A proline in a loop stands out on the surface of our target, a ferredoxin. Its ring offers a small nonpolar knob, and nearby loops rich in glycine and alanine leave backbone open to hydrogen bonding. The binder is an antibody Fv with a heavy chain (HC) and a light chain (LC).

Target: MATYKIIYDREACIGAGVCAAVADKVWVMNDDGKADLVGGKEENGKWVREIDESELEANKQAAEGCPAVVIEIVNKDTDEKVFPK

Starting design: VH: DVQLQESGPSLVKPSQTLSLTCSVTGDTSNLYIWSWIRKFPGNRLEYMGYVVIIGIIFYNPSLKSRISITRDTSKNQYYLDLNSVTTEDTATYYCANNLGAYWGQGTLVTVSA VL: DIVLTQSPATLSVTPGNSVSLSCRASQSVSMALHWYQQKSHESPRLLIKYASELESGIPSRFRGRGRGTRFRLSINSVETEDFGMYFCQQTRTDHFTFGGGTKLEIK

Predicted complex (target, then binder):
């Protein structure tokens, strides 16, 4: 079962909200106007969470739709970047 | 496939409101950002503002006092209103989706007495 | 506002030769930098998104690179249909801005 890691730079989030619109099980908008990565843990100034393959497509859309490039997705098994490429 | 078409007047008098419509056809399910962009004489492009699919709107700060962007999801249309125009607003106006992945053909709007 | 400075303003090239266009940002935009082509009487066309990702349908002779404040667009073996204006654009902040453009013209 493939596992993916989301790496989110919350400090750089501009509040566009695309991630919460397309992947609302993983992303919600906070009152401060930035998105929160639900279930994320802060590591080295960024927010990190694991997802499985069932969540991948929605989160790829979230990452690819983010204008500021604040969401990365990595295949945890191979370390291959899913986004950005 | 997605197609965008701008419509509205080609001539507007100074001090009036410029109003444009963008009509979108095709599969809109992956269109998250709905934008207005203009090109001035002399090949300068300006991003005017955009609506994100959840309804949040962002405006160019230099236009914020006179611009309004609205969306009618039932018609797959979104609109630009630019108040109090001057001759410096003469430009070709484009609607675009998803950071410019899809563009309309553009419409030239001349502001002249 | 983030200012994007493109150079040169005009670039003359004989078809078959290769060129490189520059875009410099006044502050870091990470990889949130995109390249557009606009030919006379046409709408802009997205070529490269996120600094280096080629848009679907764009020929592989186009290549983008860079991050932060310095970006380049390369065109290997320029073809006659490539002449026109090229713009960079950033989306790092909520106020998106364009560069002033580079005109690519036949030598």
């Amino acid at each position: 079962m493939a596992t993916y890691k989301i790496i989110y730079d919350r400090e750089a989030c501009i509040g566009a909200g695309v991630c919460a619109a397309v992947a609302d099980k993983v992303w919600v908008m906070n009152d401060d106007g930035k998105a929160d990565l639900v279930g994320g843990k802060e590591e080295n100034g960024k927010w990190v969470r694991e997802i499985d393959e069932s969540e991948l497509e929605a989160n790829k859309q979230a990452a690819e739709g983010c204008p500021a490039v604040v969401i990365e997705i990595v295949n945890k098994d191979t370390d291959e970047k899913v986004f950005p490429k | 496939d997605v197609q965008l078409q701008e419509s509205g007047p080609s001539l507007v008098k100074p001090s009036q409101t410029l109003s444009l419509t963008c009509s979108v056809t095709g599969d809109t399910s992956n269109l998250y950002i709905w934008s207005w962009i203009r090109k001035f004489p002399g090949n300068r492009l300006e991003y005017m503002g955009y609506v994100v699919i959840i309804g949040i709107i962002f405006y160019n700060p230099s236009l914020k006092s006179r611009i309004s962007i609205t969306r009618d999801t039932s018609k797959n249309q979104y609109y630009l209103d630019l108040n109090s125009v001057t001759t410096e607003d003469t430009a070709t106006y484009y609607c675009a989706n998803n950071l410019g992945a899809y563009w309309g053909q553009g419409t030239l709007v001349t502001v002249s007495a | 506002d983030i200012v994007l400075t493109q150079s040169p303003a005009t670039l003359s090239v004989t078809p078959g030769n290769s060129v490189s266009l520059s875009c410099r940002a006044s502050q870091s935009v990470s990889m949130a930098l995109h390249w557009y082509q606009q030919k006379s009487h046409e709408s802009p066309r997205l070529l490269i998104k996120y600094a280096s990702e080629l848009e679907s349908g764009i020929p592989s002779r186009f290549r983008g690179r860079g991050r932060g404040t310095r970006f380049r667009l390369s065109i290997n073996s320029v073809e006659t249909e490539d002449f026109g204006m090229y713009f960079c654009q950033q989306t790092r902040t909520d106020h998106f801005t364009f560069g002033g453009g580079t005109k690519l013209e036949i030598k």

All structures and binding effects here are model predictions, and experiments might show something different. Numbering runs sequentially along each chain, without an antibody numbering scheme. Binder residues carry HC or LC; the others belong to the target.

At the start, that proline, Pro67, is surrounded by HC Ile33, HC Leu99, LC Thr91 and LC Phe96. The heavy chain also covers the stretch from Ala16 to Val22, while the light chain reaches Phe83 and Pro84. Each variant is made from and compared with the baseline, the best design so far.

## Variant 1: HC F58W

So if I introduce HC F58W, does predicted binding go down?

Result: No, it holds steady, and the baseline stays. HC Phe58, in CDR-H2, rests against Ala16, whereas tryptophan finds no lasting contact. HC Val52 also loses Ala16, HC Ile33 shifts from Pro67 to Val18, and LC Phe96 picks up Ile14. The ring's contact with Ala16 seems dispensable or easily offset.

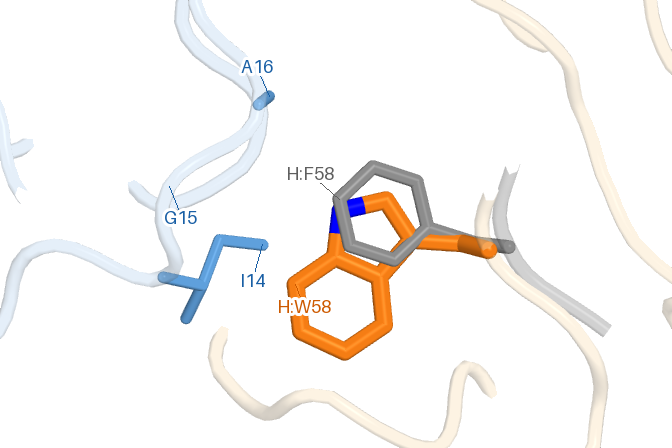
HC F58W near Ile14, Gly15 and Ala16, with the old side chain gray, the new one orange and target residues blue. These views use one predicted model apiece and draw its polar contacts as dashes; the text follows the consensus of the predictions, so the two can differ.

## Variant 2: HC I33L/LC R92M

What does HC I33L/LC R92M do to predicted affinity?

Result: It lowers it sharply, so neither mutation is kept. In the baseline, HC Ile33 of CDR-H1 touches Pro67, and LC Arg92 of CDR-L3 hydrogen-bonds to the Ala68 backbone. The variant cannot be placed reliably on the target, so its contacts are unknown. Methionine cannot donate arginine's hydrogen bond, but either mutation could be responsible.

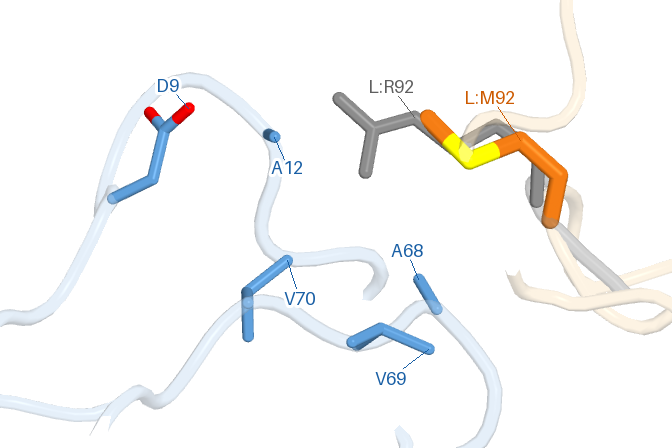
LC R92M near Asp9, Ala68 and Val69.

## Variant 3: HC F58L/LC Y50E

I'm tempted to drop HC F58L/LC Y50E from the panel. Would that mean missing a better binder?

Result: No, it is predicted to bind about the same, and the baseline stands. Leucine at HC 58 gives up Ala16. In CDR-L2, glutamate still lies against Val69 and Phe83 but loses the bonds LC Tyr50 makes to the Glu64 and Cys66 backbone. New contacts may compensate: HC Ile53 meets Ala21, LC Phe96 meets Ile14, and HC Ile33 trades Pro67 for Val18.

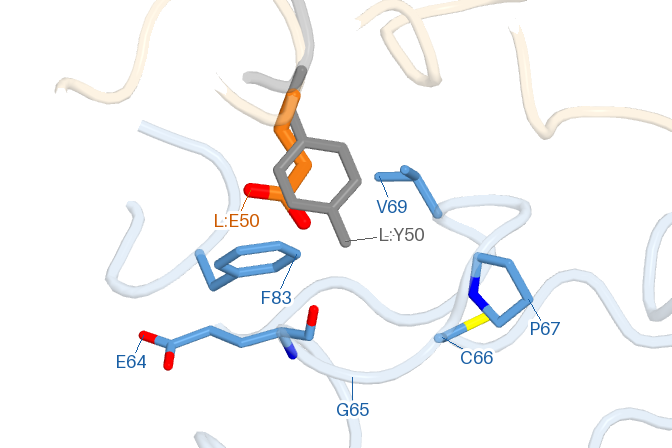
LC Y50E near Glu64, Cys66, Val69 and Phe83.

## Variant 4: LC R92K

If I introduce LC R92K, does modelled binding go down?

Result: Yes, it drops, and arginine stays. Lysine preserves the positive charge, yet there is again no trustworthy bound arrangement. Charge alone appears insufficient. Arginine's longer reach and flat, hydrogen-bonding guanidinium group probably suit the Ala68 backbone in a way that neither lysine nor methionine matches.

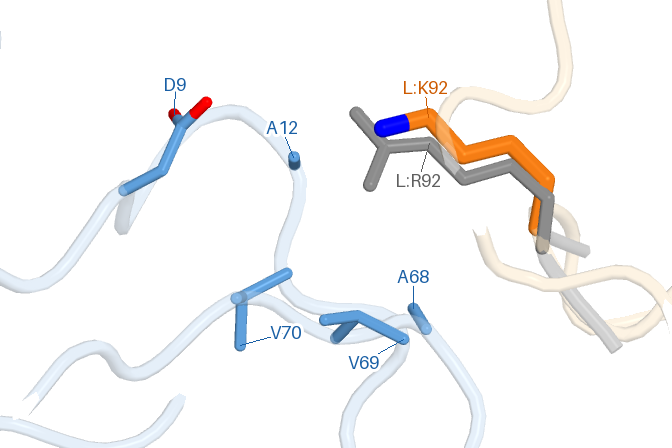
LC R92K near Asp9, Ala68 and Val69.

## Variant 5: HC I54V

What does HC I54V do to the computed affinity?

Result: Nothing meaningful, so the baseline is unchanged. HC Ile54 in CDR-H2 sits against Gly17 and Ala21, while valine, a carbon shorter, only grazes Ala16 and Gly17. Elsewhere, LC Glu53 gains contact with Lys85. A snug fit at HC 54 does not seem essential.

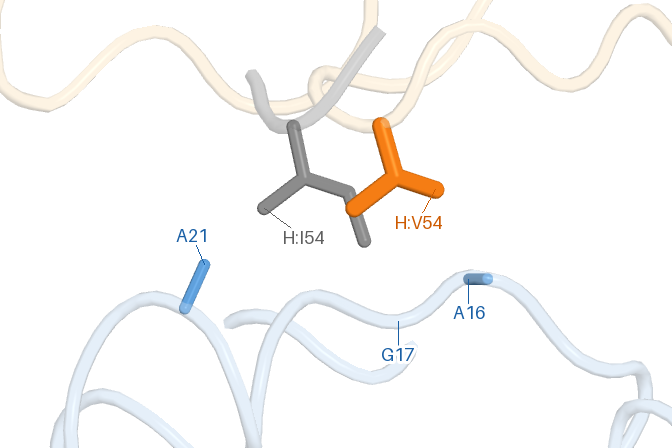
HC I54V near Ala16, Gly17 and Ala21.

## Variant 6: HC Y32F

Suppose I leave out HC Y32F. Would I miss a better binder?

Result: No, predicted binding is about level, and tyrosine remains. Removing the hydroxyl from this CDR-H1 residue loses the Gly65 contact but keeps Val18 and Val22. The ring against those nonpolar helix residues is probably the useful part.

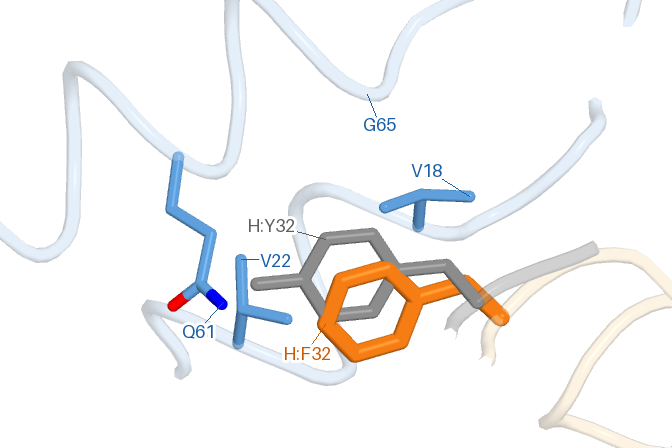
HC Y32F near Val18, Val22 and Gly65.

## Variant 7: HC L99R

So if I introduce HC L99R, does predicted binding fall?

Result: No, it holds steady, and the mutation is not adopted. Arginine keeps this CDR-H3 position's contact with Pro67 and adds hydrogen bonds to the Glu64 and Gly65 backbone. LC Thr91 gains a backbone-to-backbone bond with Ala68, and LC Arg92 settles against that alanine. The cost of pulling a charged group out of water may cancel these gains.

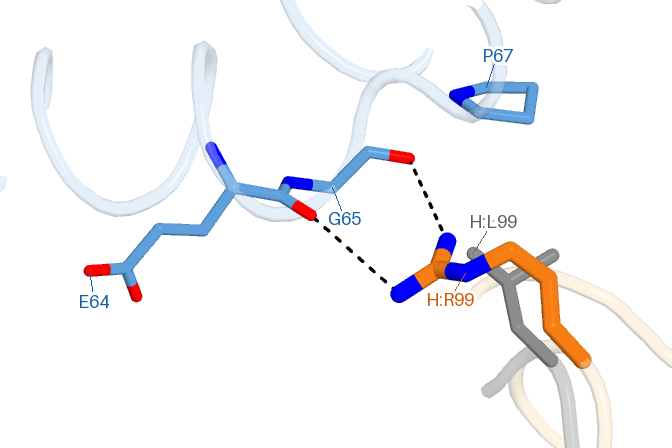
HC L99R near Glu64, Gly65 and Pro67.

## Variant 8: HC I53T

What does HC I53T do to the binder's expected affinity?

Result: Very little, and we keep the baseline. HC Ile53 in CDR-H2 only brushes Ala21, and the smaller, polar threonine has no persistent partner. HC Ile56 gains Met29, while HC Ile33 loses Pro67 and HC Val52 loses Ala16. This position seems to have little to lose.

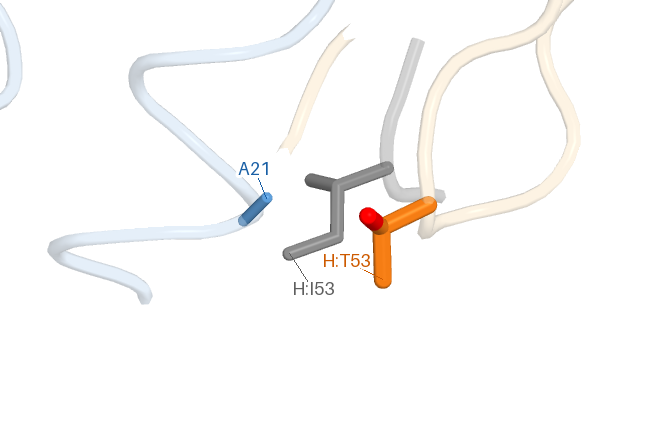
HC I53T near Ala21.

## Variant 9: LC M31Q/Y50H

I'm tempted to drop LC M31Q/Y50H. Would that mean missing a better binder?

Result: Yes, it is predicted to bind better, and it becomes the baseline. Glutamine in CDR-L1 lies against Pro84, as methionine did. Histidine keeps Phe83 and the Glu64 backbone bond, rests against Glu64, and gives up Val69 and the Cys66 bond. LC Thr91 gains its backbone bond with Ala68, and LC Arg92 closes against that residue.

A smaller ring may let the light chain seat better, but this variant cannot separate the mutations. The same Ala68 contacts also appeared with HC L99R without a predicted benefit.

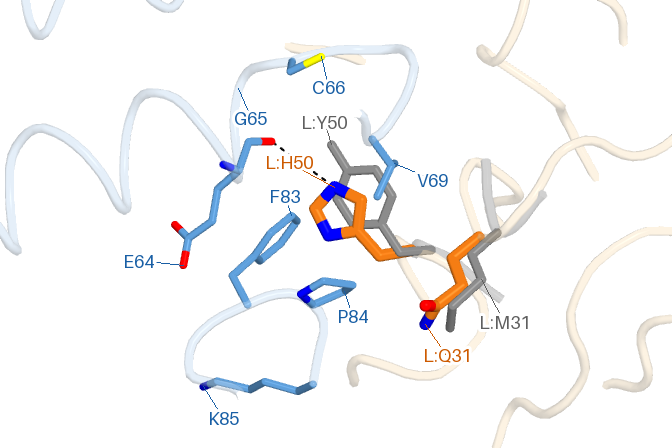
LC M31Q/Y50H near Glu64, Val69, Phe83 and Pro84.

## Variant 10: HC Y32W

If I introduce HC Y32W, does computed binding go down?

Result: No, it stays about the same, and the baseline holds. Tryptophan covers Val18 and Val22 just as tyrosine does. Together with the phenylalanine variant, this suggests that the patch accepts different aromatic rings without rewarding extra size.

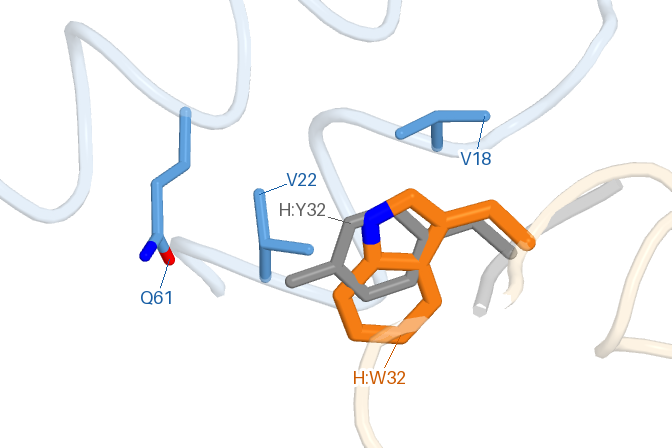
HC Y32W near Val18, Val22 and Gln61.

## Variant 11: HC F58Y/LC H50Y

What does HC F58Y/LC H50Y do to predicted affinity?

Result: It lowers it, and the pair is discarded. Tyrosine at HC 58 loses Ala16. The restored LC Tyr50 keeps the Glu64 and Phe83 interactions and adds Pro67 and Val69. However, the recent Ala68 contacts of LC Thr91 and LC Arg92 disappear, and HC Ile54 leaves Ala21. Broader contact at one position can evidently accompany a poorer fit overall.

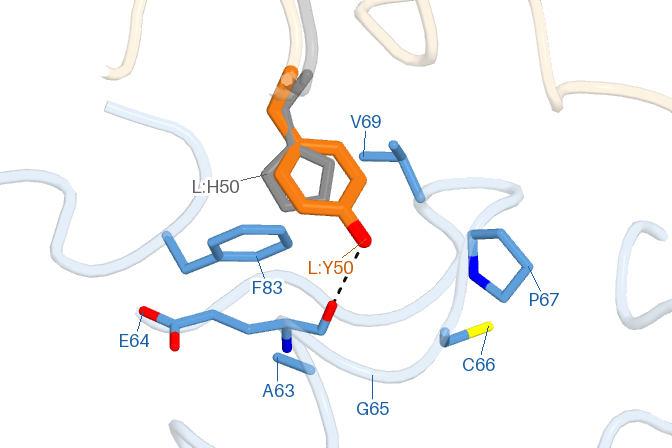
LC H50Y near Glu64, Pro67, Val69 and Phe83.

## Variant 12: HC F58Y

Suppose I skip HC F58Y on its own. Would I miss a better binder?

Result: No, modelled binding is about the same, so phenylalanine stays. The Ala16 contact goes again, and LC Phe96 gains Ile14. Since this mutation is neutral alone, the previous decline points to LC H50Y. Histidine therefore appears preferable at LC 50, while the contribution of LC Gln31 remains unresolved.

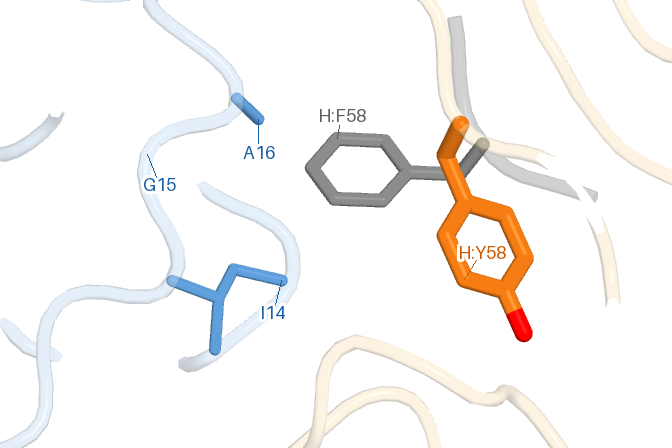
HC F58Y near Ile14, Gly15 and Ala16.

## Variant 13: HC V52L

So if I introduce HC V52L, does predicted binding go down?

Result: Yes, it drops, and valine is retained. Both side chains meet Ala16, but with leucine HC Ile54 loses Ala21. The longer side chain may hold CDR-H2 slightly away from the target, although the contacts alone do not establish that.

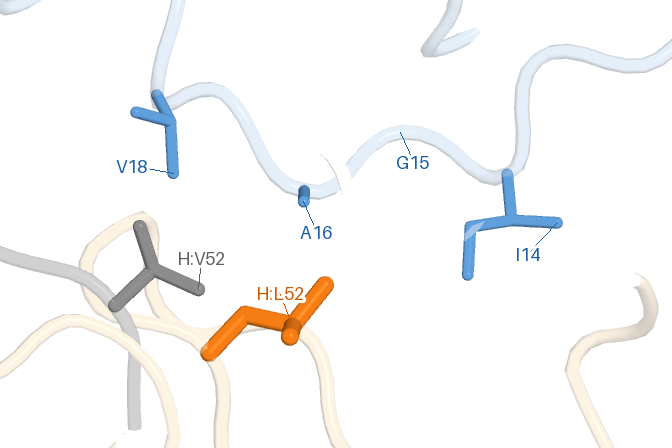
HC V52L near Gly15, Ala16 and Val18.

## Variant 14: HC I33W

What does HC I33W do to the modelled affinity?

Result: It raises it, giving us a new baseline. Isoleucine in the outgoing baseline touches Val18 and Pro67, whereas tryptophan keeps only Pro67. HC Ile54 moves from Ala21 to Ala16, HC Leu99 loses Pro67, and LC Asp94 loses Ile14.

Those losses do not explain an improvement. A plausible reason is that the broad indole face fits the proline ring better than an aliphatic side chain does.

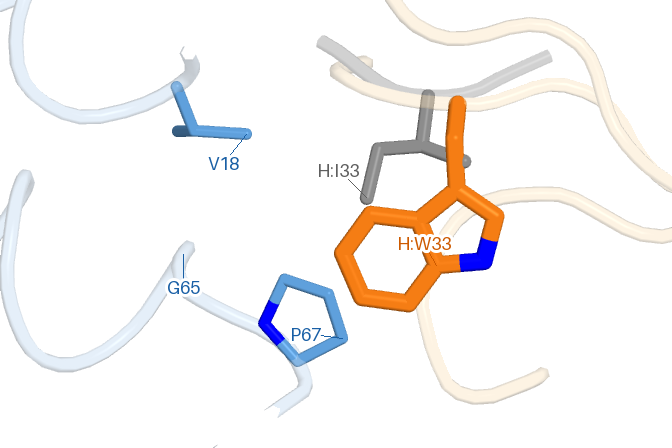
HC I33W near Val18, Gly65 and Pro67.

## Variant 15: HC N30L

I'm tempted to drop HC N30L from the panel. Would I lose a better binder?

Result: No, expected binding is essentially unchanged, and asparagine stays. Either residue at this CDR-H1 position only skims Gln61. Leucine probably finds too little surface to bury here.

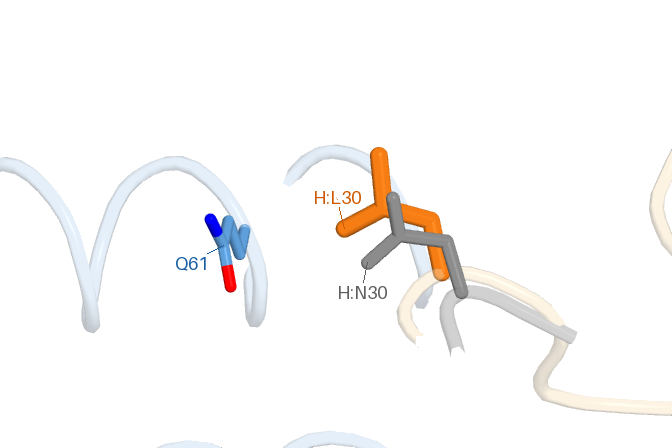
HC N30L near Gln61.

## Variant 16: HC I56R

If I introduce HC I56R, does predicted binding go down?

Result: No, it goes up, and this variant becomes the baseline. HC Ile56 in CDR-H2 hardly reaches Gly15, but arginine hydrogen-bonds to the backbone of both Gly15 and Gly33. HC Ile54 gains Met29, while HC Tyr32 loses Gly65. Glycines leave their carbonyls accessible, so a long donor that bridges them likely makes an idle position useful.

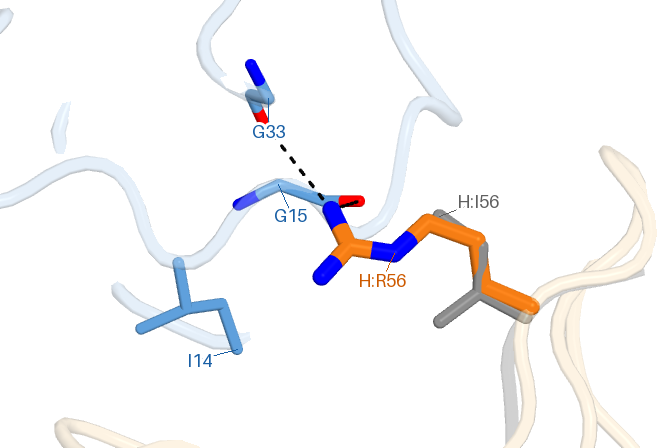
HC I56R near Ile14, Gly15 and Gly33.

## Variant 17: LC F96L

What does LC F96L do to the computed affinity?

Result: It lowers it, so phenylalanine is kept. LC Phe96 in CDR-L3 presses against Pro67, while leucine makes no stable contact. HC Phe58 regains Ala16, and HC Ile54 loses Met29. Leucine is still hydrophobic, so the missing ingredient is probably the ring's reach and flat face.

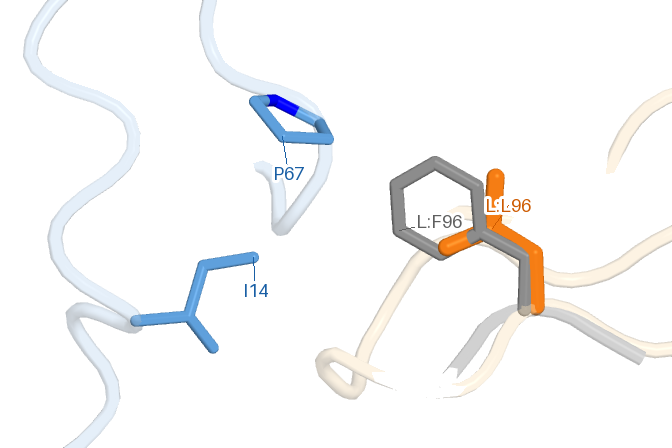
LC F96L near Ile14 and Pro67.

## What the target wants

The best design is variant 16, carrying HC I33W/I56R and LC M31Q/Y50H. It is predicted to bind far better than the start, and its interface is modelled with confidence.

Final design: VH: DVQLQESGPSLVKPSQTLSLTCSVTGDTSNLYWWSWIRKFPGNRLEYMGYVVIIGRIFYNPSLKSRISITRDTSKNQYYLDLNSVTTEDTATYYCANNLGAYWGQGTLVTVSA VL: DIVLTQSPATLSVTPGNSVSLSCRASQSVSQALHWYQQKSHESPRLLIKHASELESGIPSRFRGRGRGTRFRLSINSVETEDFGMYFCQQTRTDHFTFGGGTKLEIK

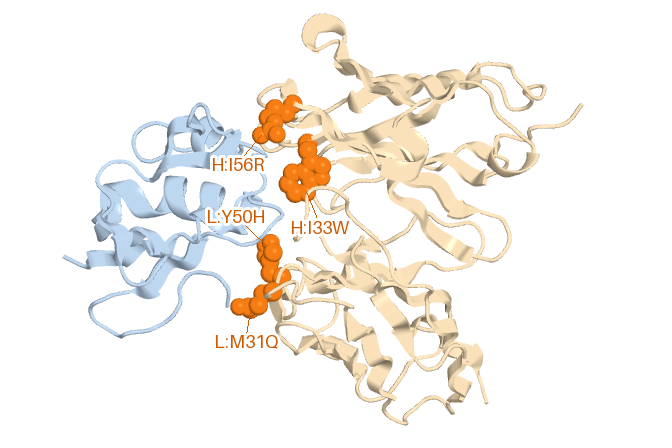
The whole final complex, with the target pale blue, the binder pale orange and side chains that differ from the start as orange spheres.

The predictions favor aromatic faces around Pro67, supplied by HC Trp33 and LC Phe96, with LC Thr91 bonding to the backbone of Pro67 and Ala68. They also favor arginine where it can reach exposed loop backbone. HC Arg56 bridges Gly15 and Gly33, while LC Arg92 bonds to Ala68 and Val69 and, in the final model, forms a salt bridge with Asp9. Extra hydrogen bonds are no guarantee, as HC 99 shows.

Beside Glu64 and Phe83, the models prefer a compact histidine at LC 50, and against Ala16 a small valine at HC 52. Val18 and Val22 accept any of the aromatic rings tried at HC 32. HC 30, 53, 54 and 58 tolerate the changes tested without predicted gain.

The changes to avoid, on these predictions, are replacing LC Arg92 even with lysine, trading the LC 96 ring for leucine, lengthening HC 52 to leucine and returning LC 50 to tyrosine.